The target is a sulfurtransferase from a Poribacteria bacterium, with this sequence: MLYFLKTRFGGQLRQNPFKSNQQVSTLWRKTMPLKTLAELVAEAKANVGHISTDELTETEESVIIIDVRDEPDYDEEHLPNAVSLPRGYLELDIDEIVSDAETHIVTYCGGGTRATLSAHTLKNMGYENVSVLTGGFRGWKAEGLPTEASEE

Its binding site spans helices, loops and a strand, where many acidic side chains surround a few hydrophobic ones. No assay lies behind what follows: structures and binding outcomes alike are computed predictions.

The starting design is a minibinder of 93 residues: SRRRRDRILHQQKSQIRAAKAKFDLIIRKRKRGDPRADKSSRNLHRILERNIAEVEALLEEFKDSEDKEFLKKLRKNLKAFKELLEELEKLNQ

Folding the sequences together gives this model.
């Protein structure tokens, strides 16, 4: 299997080579473009579950609801019984609160982007039942559903 | 009604699960020296006090109920909230 290589020429040796002909592919190097946020989210969405506000409010199943927003947003207002686990601490702390791979975890953020990426991370860690709340906190509020706040 | 009693018990199971998760995160925050652990502890303490008061009010509301299994589950959930509050207070010593 050939590896992509850089090449050059300056004048004269010999032979170089040569002359040539030696060459290897320099060649053109395949570059890896940066992935966009939209591409990351689309990949994550295809690999995680989704739950509507109606399904979440009507379920008789025990779920762990995780707010992945920054803690000040959670303190101001969050879903009832949600646990604050900001995205920056997710991998560090999730095993402290959920050790069973089959536990139903529901992630949410403001609109869904951070929650979708978080849910995909949890799936990659081996959590088998992870869903994103469709519409996030903004959708929840727009439907007039109850919320909680932290003291202070 | 039976539907209301089932909703009450489901809500209490969710509250207990959330409270346990919050308790465990407080422990993790203290282990790493996170200064927000004290605020988290005060918030959980207030939540547990509210949960206990709510179950006590339900026990009074349903004291003459013929649904003895419901009353047994309410008392079990009250015990769970009280035990968690005791553990939280020990953690703060």
């Amino acid at each position: 299997m050939l590896y992509f290589l850089k090449t050059r020429f300056g004048g004269q040796l010999r032979q170089n080579p040569f002359k040539s002909n030696q060459q290897v592919s320099t060649l053109w190097r395949k570059t890896m473009p940066l992935k966009t946020l939209a591409e990351l989210v689309a990949e994550a969405k295809a690999n995680v579950g989704h739950i509507s506000t109606d399904e979440l409010t009507e379920t008789e199943e025990s779920v762990i609801i995780i707010d992945v927003r920054d803690e000040p947003d959670y303190d101001e207002e969050h879903l009832p019984n949600a646990v604050s686990l900001p995205r920056g601490y997710l991998e560090l702390d999730i095993d402290e609160i959920v050790s069973d791979a089959e536990t139903h975890i529901v992630t949410y953020c403001g609109g869904g982007t951070r929650a979708t990426l978080s849910a995909h991370t949890l799936k990659n860690m081996g959590y088998e039942n992870v869903s994103v709340l469709t519409g996030g906190f903004r959708g929840w509020k727009a439907e007039g559903l109850p919320t909680e706040a932290s003291e202070e | 009604s039976r539907r209301r009693r089932d909703r009450i018990l489901h809500q209490q199971k969710s509250q207990i699960r959330a409270a346990k998760a919050k308790f465990d995160l407080i422990i993790r925050k203290r282990k790493r020296g996170d200064p927000r652990a004290d605020k988290s502890s005060r918030n959980l303490h207030r939540i547990l006090e509210r949960n206990i008061a709510e179950v006590e009010a339900l026990l009074e509301e349903f004291k003459d109920s013929e649904d003895k299994e419901f009353l047994k589950k309410l008392r079990k959930n009250l015990k769970a909230f009280k035990e968690l509050l005791e553990e939280l207070e020990k953690l703060n010593q």

It meets the target with its first two helices. Each candidate is made from the reference, meaning the best design so far, and is compared with it. The starting design is the first reference.

What does S14Y/K22V/R46N do? It gives a far poorer predicted binder, with no reliable placement on the target. In the reference, binder Ser14 grazes target Asn81, Lys22 rests on target Val83, and Arg46 forms a salt bridge with target Glu151 and a hydrogen bond to the backbone of Ala149. Giving up two positive charges may be costly at an acidic site, but the three effects cannot be separated.

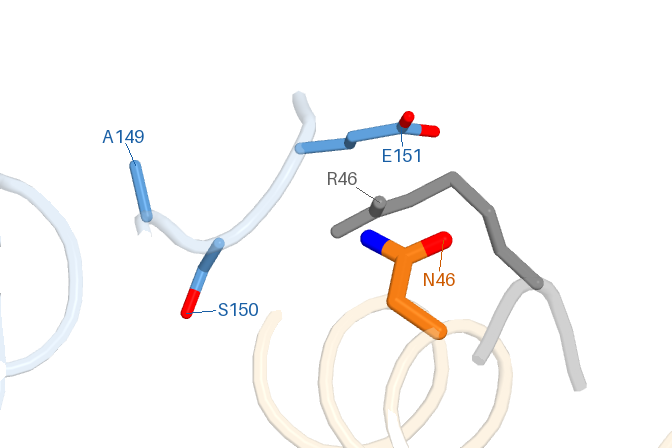
R46N beside target Ala149, Ser150 and Glu151, with the old side chain in gray, the new one in orange and target residues in blue. The close-ups each come from a single predicted structure, whose polar contacts are dashed; the text goes by what most predictions agree on, which may be fewer bonds.

How does N43H, in the second helix, fare? It is predicted to be harmless but no gain, so the reference stays. Binder Asn43 lies against target Ser150 and hydrogen-bonds to the backbone of Glu151, whereas histidine both touches and bonds to Ser150. Binder Arg46 loses its contacts while Lys39 gains a salt bridge to target Glu151, an exchange that may roughly balance.

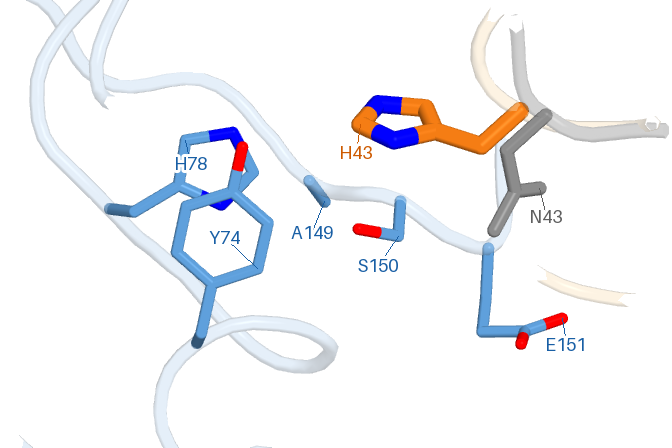
N43H among target Tyr74, His78, Ser150 and Glu151.

What about L25W/R36K/N43D? This candidate is far inferior by the score and has no dependable bound structure. Binder Leu25 normally sits against target Asp93 and Ile97, Arg36 pairs with target Glu71, and Asn43 meets target Ser150. Tryptophan may be too large for the leucine's place, and aspartate adds negative charge to an acidic region, though neither is isolated here.

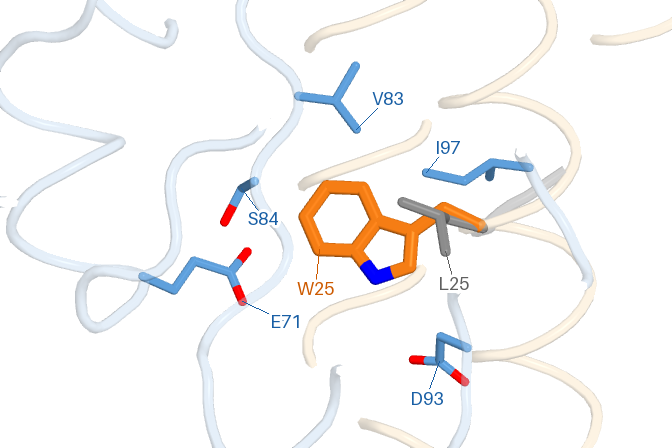
L25W, laid onto the reference's pose, near target Val83, Asp93 and Ile97.

Where does H10R/A21R/R28K, all in the first helix, leave the design? It is predicted to be very harmful, leaving the binding mode uncertain. In the reference, binder His10 bonds to the backbone of target Thr59 and Glu60, and Ala21 fits against target Val83 and Ile97. Binder Arg28 forms salt bridges with target Asp93, Asp95 and Glu96 and bonds to the backbone of Leu92. Extra positive charge is evidently not enough: arginine may crowd position 21, and lysine lacks arginine's broad hydrogen-bonding head.

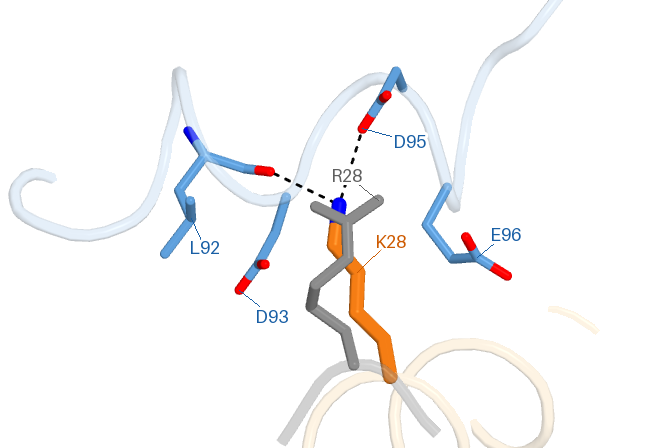
R28K facing target Leu92, Asp93, Asp95 and Glu96.

And R17Q/R36K/N43D? It is about level by the score and is not kept. Binder Arg17 hydrogen-bonds to target Ser62 and Thr103, while glutamine bonds to the backbone of Val63, and both lean on Ile64. Binder Lys36 preserves the salt bridge to target Glu71. The new Asp43 still touches target Ser150, although it lies near the like charge of target Asp75.

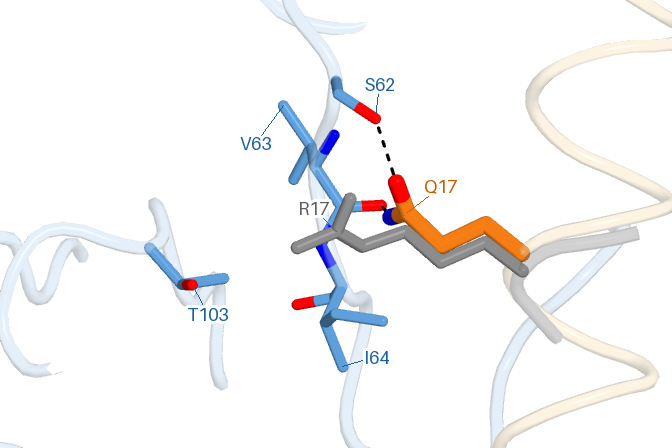
R17Q with target Ser62, Val63, Ile64 and Thr103.

What happens with L25N alone? The result is a much poorer predicted binder that finds no convincing position. Asparagine is close to leucine in size but polar, so the likely loss is the binder's hydrophobic contact with target Ile97.

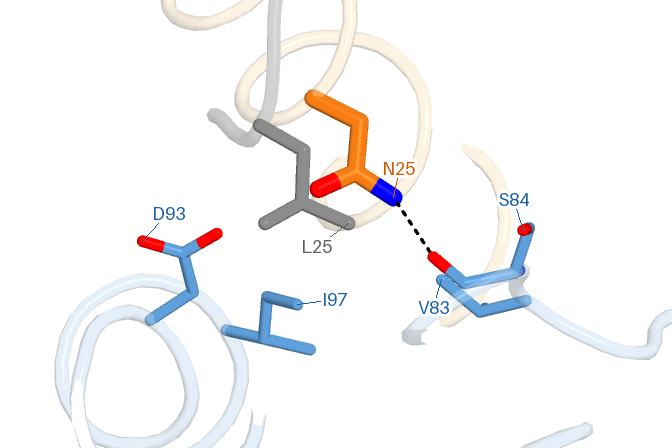
L25N near target Val83, Ser84, Asp93 and Ile97.

How does A18W compare? By the score it is far inferior, and its placement is unreliable. Binder Ala18 lies directly against target Asn81, which suggests that the first helix passes too close here to admit a bulky ring.

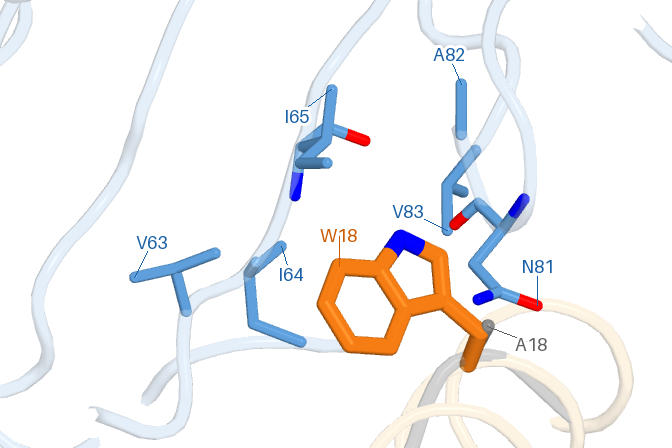
A18W, laid onto the reference's pose, near target Ile64, Asn81, Ala82 and Val83.

What comes of S14H/K22V/R28N? The combination is predicted to be very harmful, and no clear complex emerges. It alters the binder's contacts with target Asn81 and Val83 and puts a short, neutral side chain opposite target Asp93, Asp95 and Glu96. Losing the salt bridges of Arg28 is a plausible cause, though the other mutations may contribute.

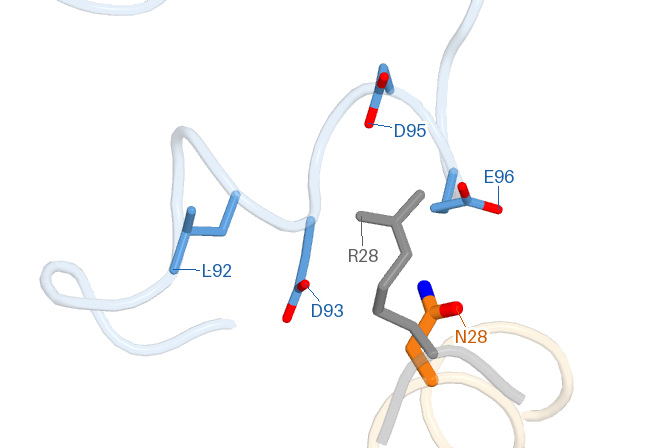
R28N opposite target Leu92, Asp93, Asp95 and Glu96.

What is the effect of K39H? It makes a far poorer predicted binder, with no trustworthy pose. Binder Lys39 reaches from the second helix to form a salt bridge with target Asp75. Histidine is shorter and mostly uncharged at neutral pH, so it probably cannot take over that role.

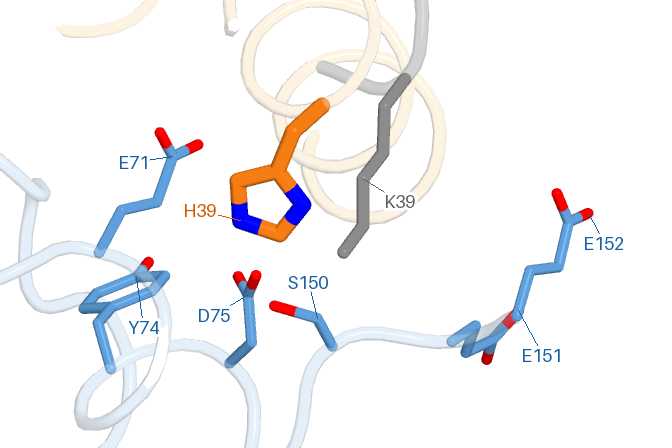
K39H among target Glu71, Asp75, Glu151 and Glu152.

How does D24N/N43D/R46E turn out? It is far inferior by the score and cannot be placed with confidence. D24N removes a binder acid from beside target Glu96, but the other mutations put acids where Asn43 and Arg46 meet target Ser150 and Glu151. Repulsion along the second helix may outweigh any relief on the first.

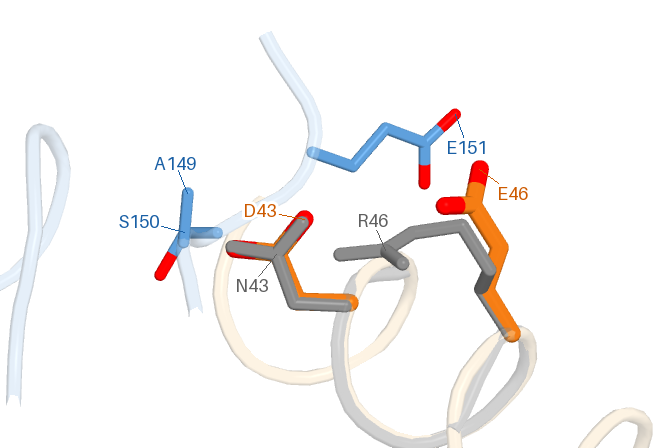
N43D/R46E, laid onto the reference's pose, beside target Ala149, Ser150 and Glu151.

What does N43D do by itself? It is predicted to be very harmful, and the bound arrangement becomes uncertain. An acid replaces the neutral amide that bonds to the backbone of target Glu151, and repulsion from target Asp75 may matter. Yet the same mutation is tolerated within R17Q/R36K/N43D, so its cost depends on context in a way the contacts do not explain.

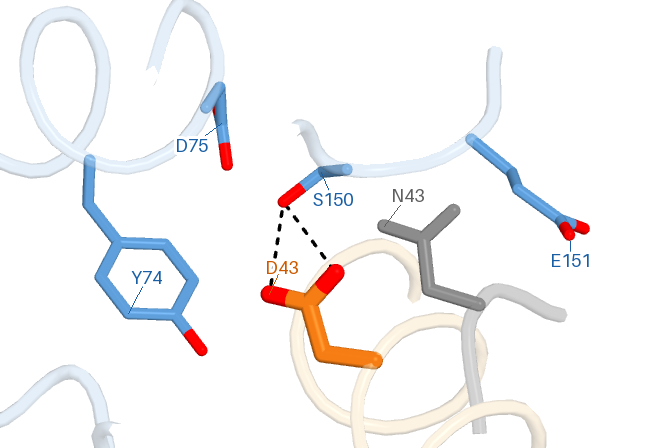
N43D near target Tyr74, Asp75, Ser150 and Glu151.

What if the second helix carries R36K/K39N/N43K? This is a much poorer predicted binder. Binder Lys36 only brushes target Glu71, and Asn39 has no lasting contact. The new Lys43 takes over the salt bridge to target Asp75, while binder Arg46 moves its backbone hydrogen bond from target Ala149 to Glu152. Since R36K keeps its bridge in an earlier candidate, moving the charge from position 39 to 43 may be the trouble.

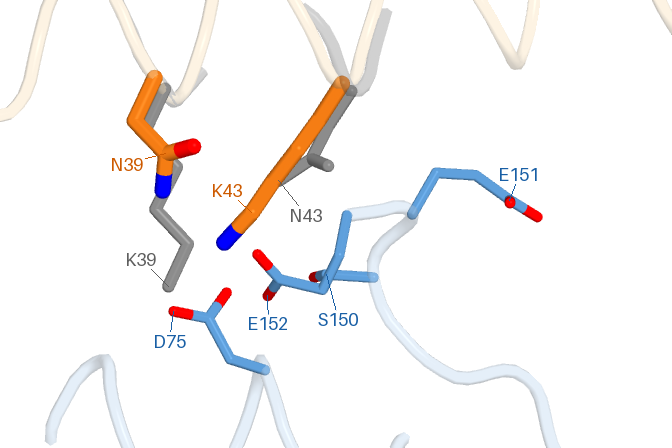
K39N/N43K with target Asp75, Ser150, Glu151 and Glu152.

Where does R17L/K22V/R32L stand? It is far inferior by the score, without a dependable pose. The binder loses three positive side chains, including Arg32, which lies on target Tyr89 and pairs with Asp93. Leucine can offer neither that salt bridge nor the hydrogen bonds of Arg17. K22V has now appeared in three poor candidates, but never alone, so its share is unknown.

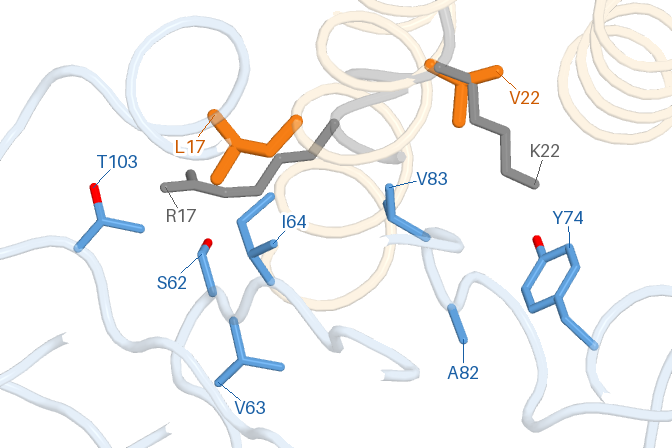
R17L/K22V near target Ser62, Ile64, Val83 and Thr103.

What follows from R50Y? The mutation is predicted to be very harmful and leaves no well-defined complex. Binder Arg50, in the second helix, makes a salt bridge with target Glu148. Tyrosine removes the charge and adds a rigid ring, and either change could matter.

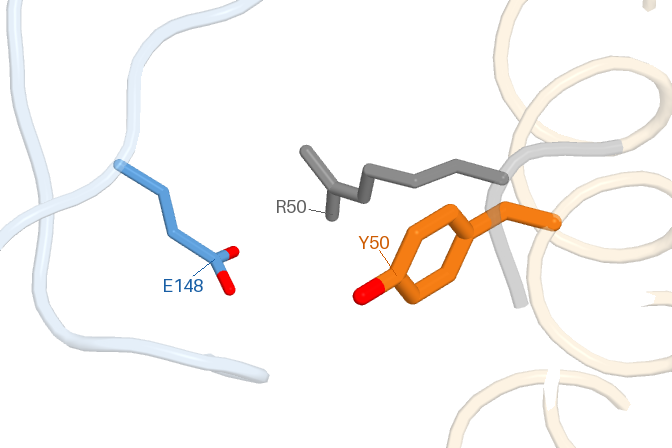
R50Y beside target Glu148.

How about Q15M/R32A/R36A? It yields a far poorer predicted binder whose position is unresolved. Binder Gln15 only skims target Asn81, whereas Arg32 and Arg36 pair with target Asp93 and Glu71, respectively. Cutting both arginines back to alanine seems the likelier cause, although no mutation is tested separately.

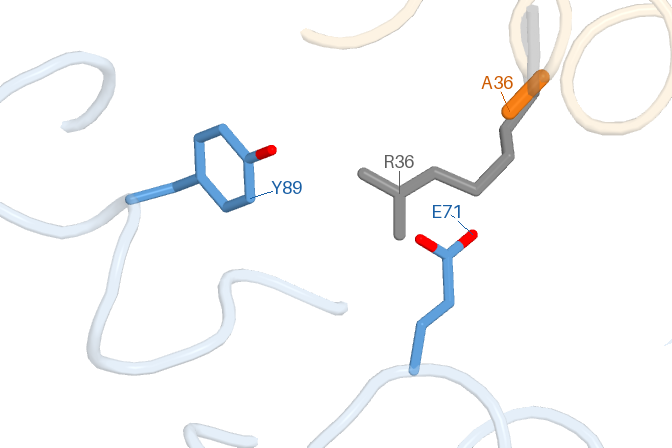
R36A, laid onto the reference's pose, with target Glu71 and Tyr89.

What does D24M bring? It is far superior by the score and becomes the reference. Binder Asp24, in the first helix, presses a negative charge against target Glu96. Methionine is neutral and only lightly touches target Glu96 and Ile97, so the gain probably comes more from ending repulsion than from new packing. It arrives even though binder Arg28 loses its salt bridge to target Asp95.

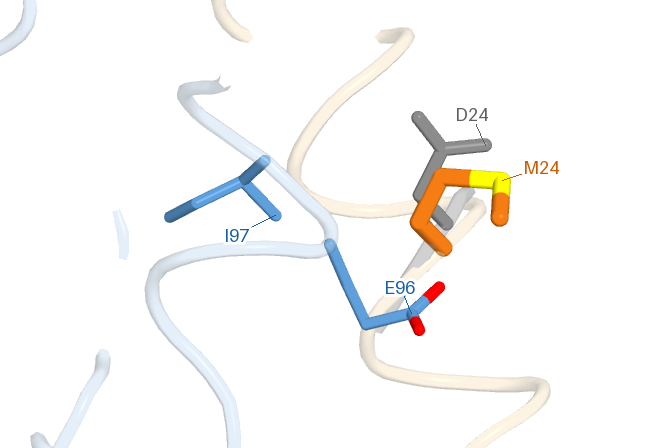
D24M beside target Glu96 and Ile97.

With Met24 in place, how does D6H/K13G/R17L fare? It is a better predicted binder, and all three mutations pass into the reference. Binder Asp6 has no lasting contact, but histidine there rests on target Glu60. Gly13 gives up the contact of Lys13 with target Ser62. Binder Arg17 only grazes its neighbours in the D24M design, whereas leucine settles against target Ile64, a natural hydrophobic partner. That fit and the removal of another acid may both help, but the credit cannot be divided, and R17L also appears in an earlier, much poorer candidate.

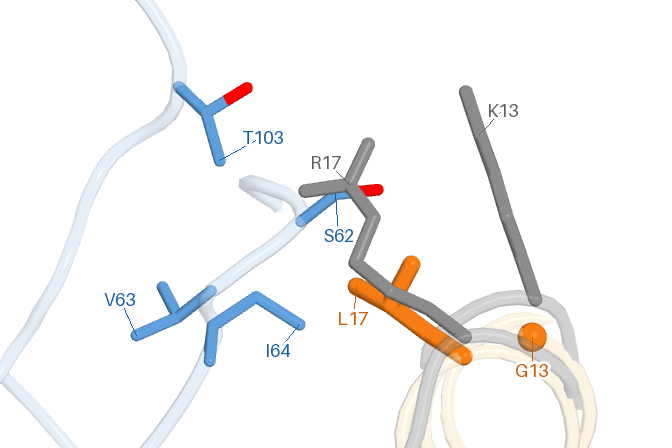
K13G/R17L with target Ser62, Val63, Ile64 and Thr103.

What does Q15R do to this reference? It is predicted to be harmless, with no advantage, and is not carried forward. Glutamine and arginine alike make only glancing contact with target Asn81. Binder Arg50 loses its salt bridge to target Glu148 at no evident cost, so that bridge alone may not explain the result of R50Y.

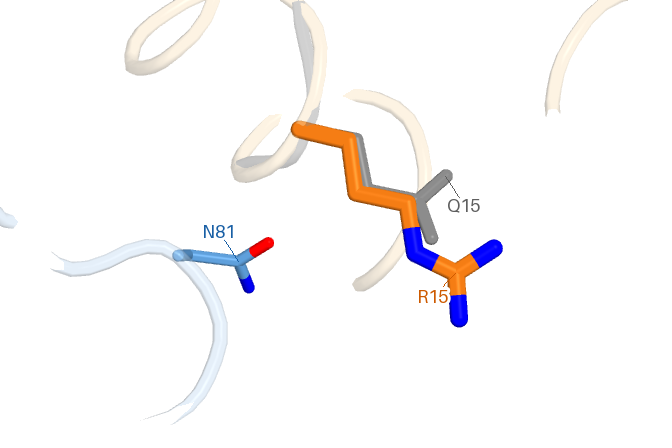
Q15R beside target Asn81.

The best design overall carries D6H/K13G/R17L/D24M. It is a far better predicted binder than the start, with a confidently modelled interface, and has this sequence: SRRRRHRILHQQGSQILAAKAKFMLIIRKRKRGDPRADKSSRNLHRILERNIAEVEALLEEFKDSEDKEFLKKLRKNLKAFKELLEELEKLNQ

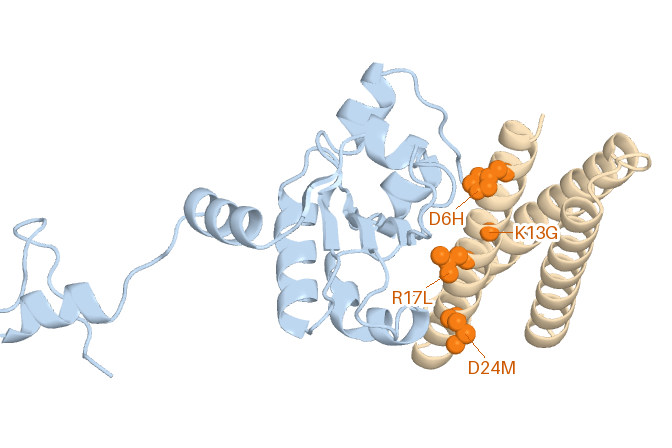
The whole final complex, with the target in pale blue, the binder in pale orange and the side chains that differ from the start as orange spheres.

The predictions favor a binder that meets this acidic site with long, positive side chains. On the first helix, Arg28 engages target Asp93, Asp95 and Glu96 in the final design, Lys29 pairs with target Glu71, and Arg32 meets target Tyr89 and Asp93. On the second, Arg36 and Lys39 pair with target Glu71 and Asp75, while Arg42, Arg46 and Arg50 follow the target's acidic tail. Single mutations support keeping Lys39 and Arg50, and the case for the others rests on contacts or combined mutations.

Among these charges, the predictions favor a close nonpolar fit: small residues at binder positions 18 and 21, leucine at 25 against target Ile97 and, less certainly, leucine at 17 against target Ile64. Histidines at binder positions 6 and 10 cover target Glu60, and position 43 accepts asparagine or histidine. The clearest predicted gain comes from neutral methionine at position 24, opposite target Glu96. The things to avoid are binder acids facing target acids, bulk where the first helix runs close to the target, a polar residue at 25, and removing several positive side chains at once.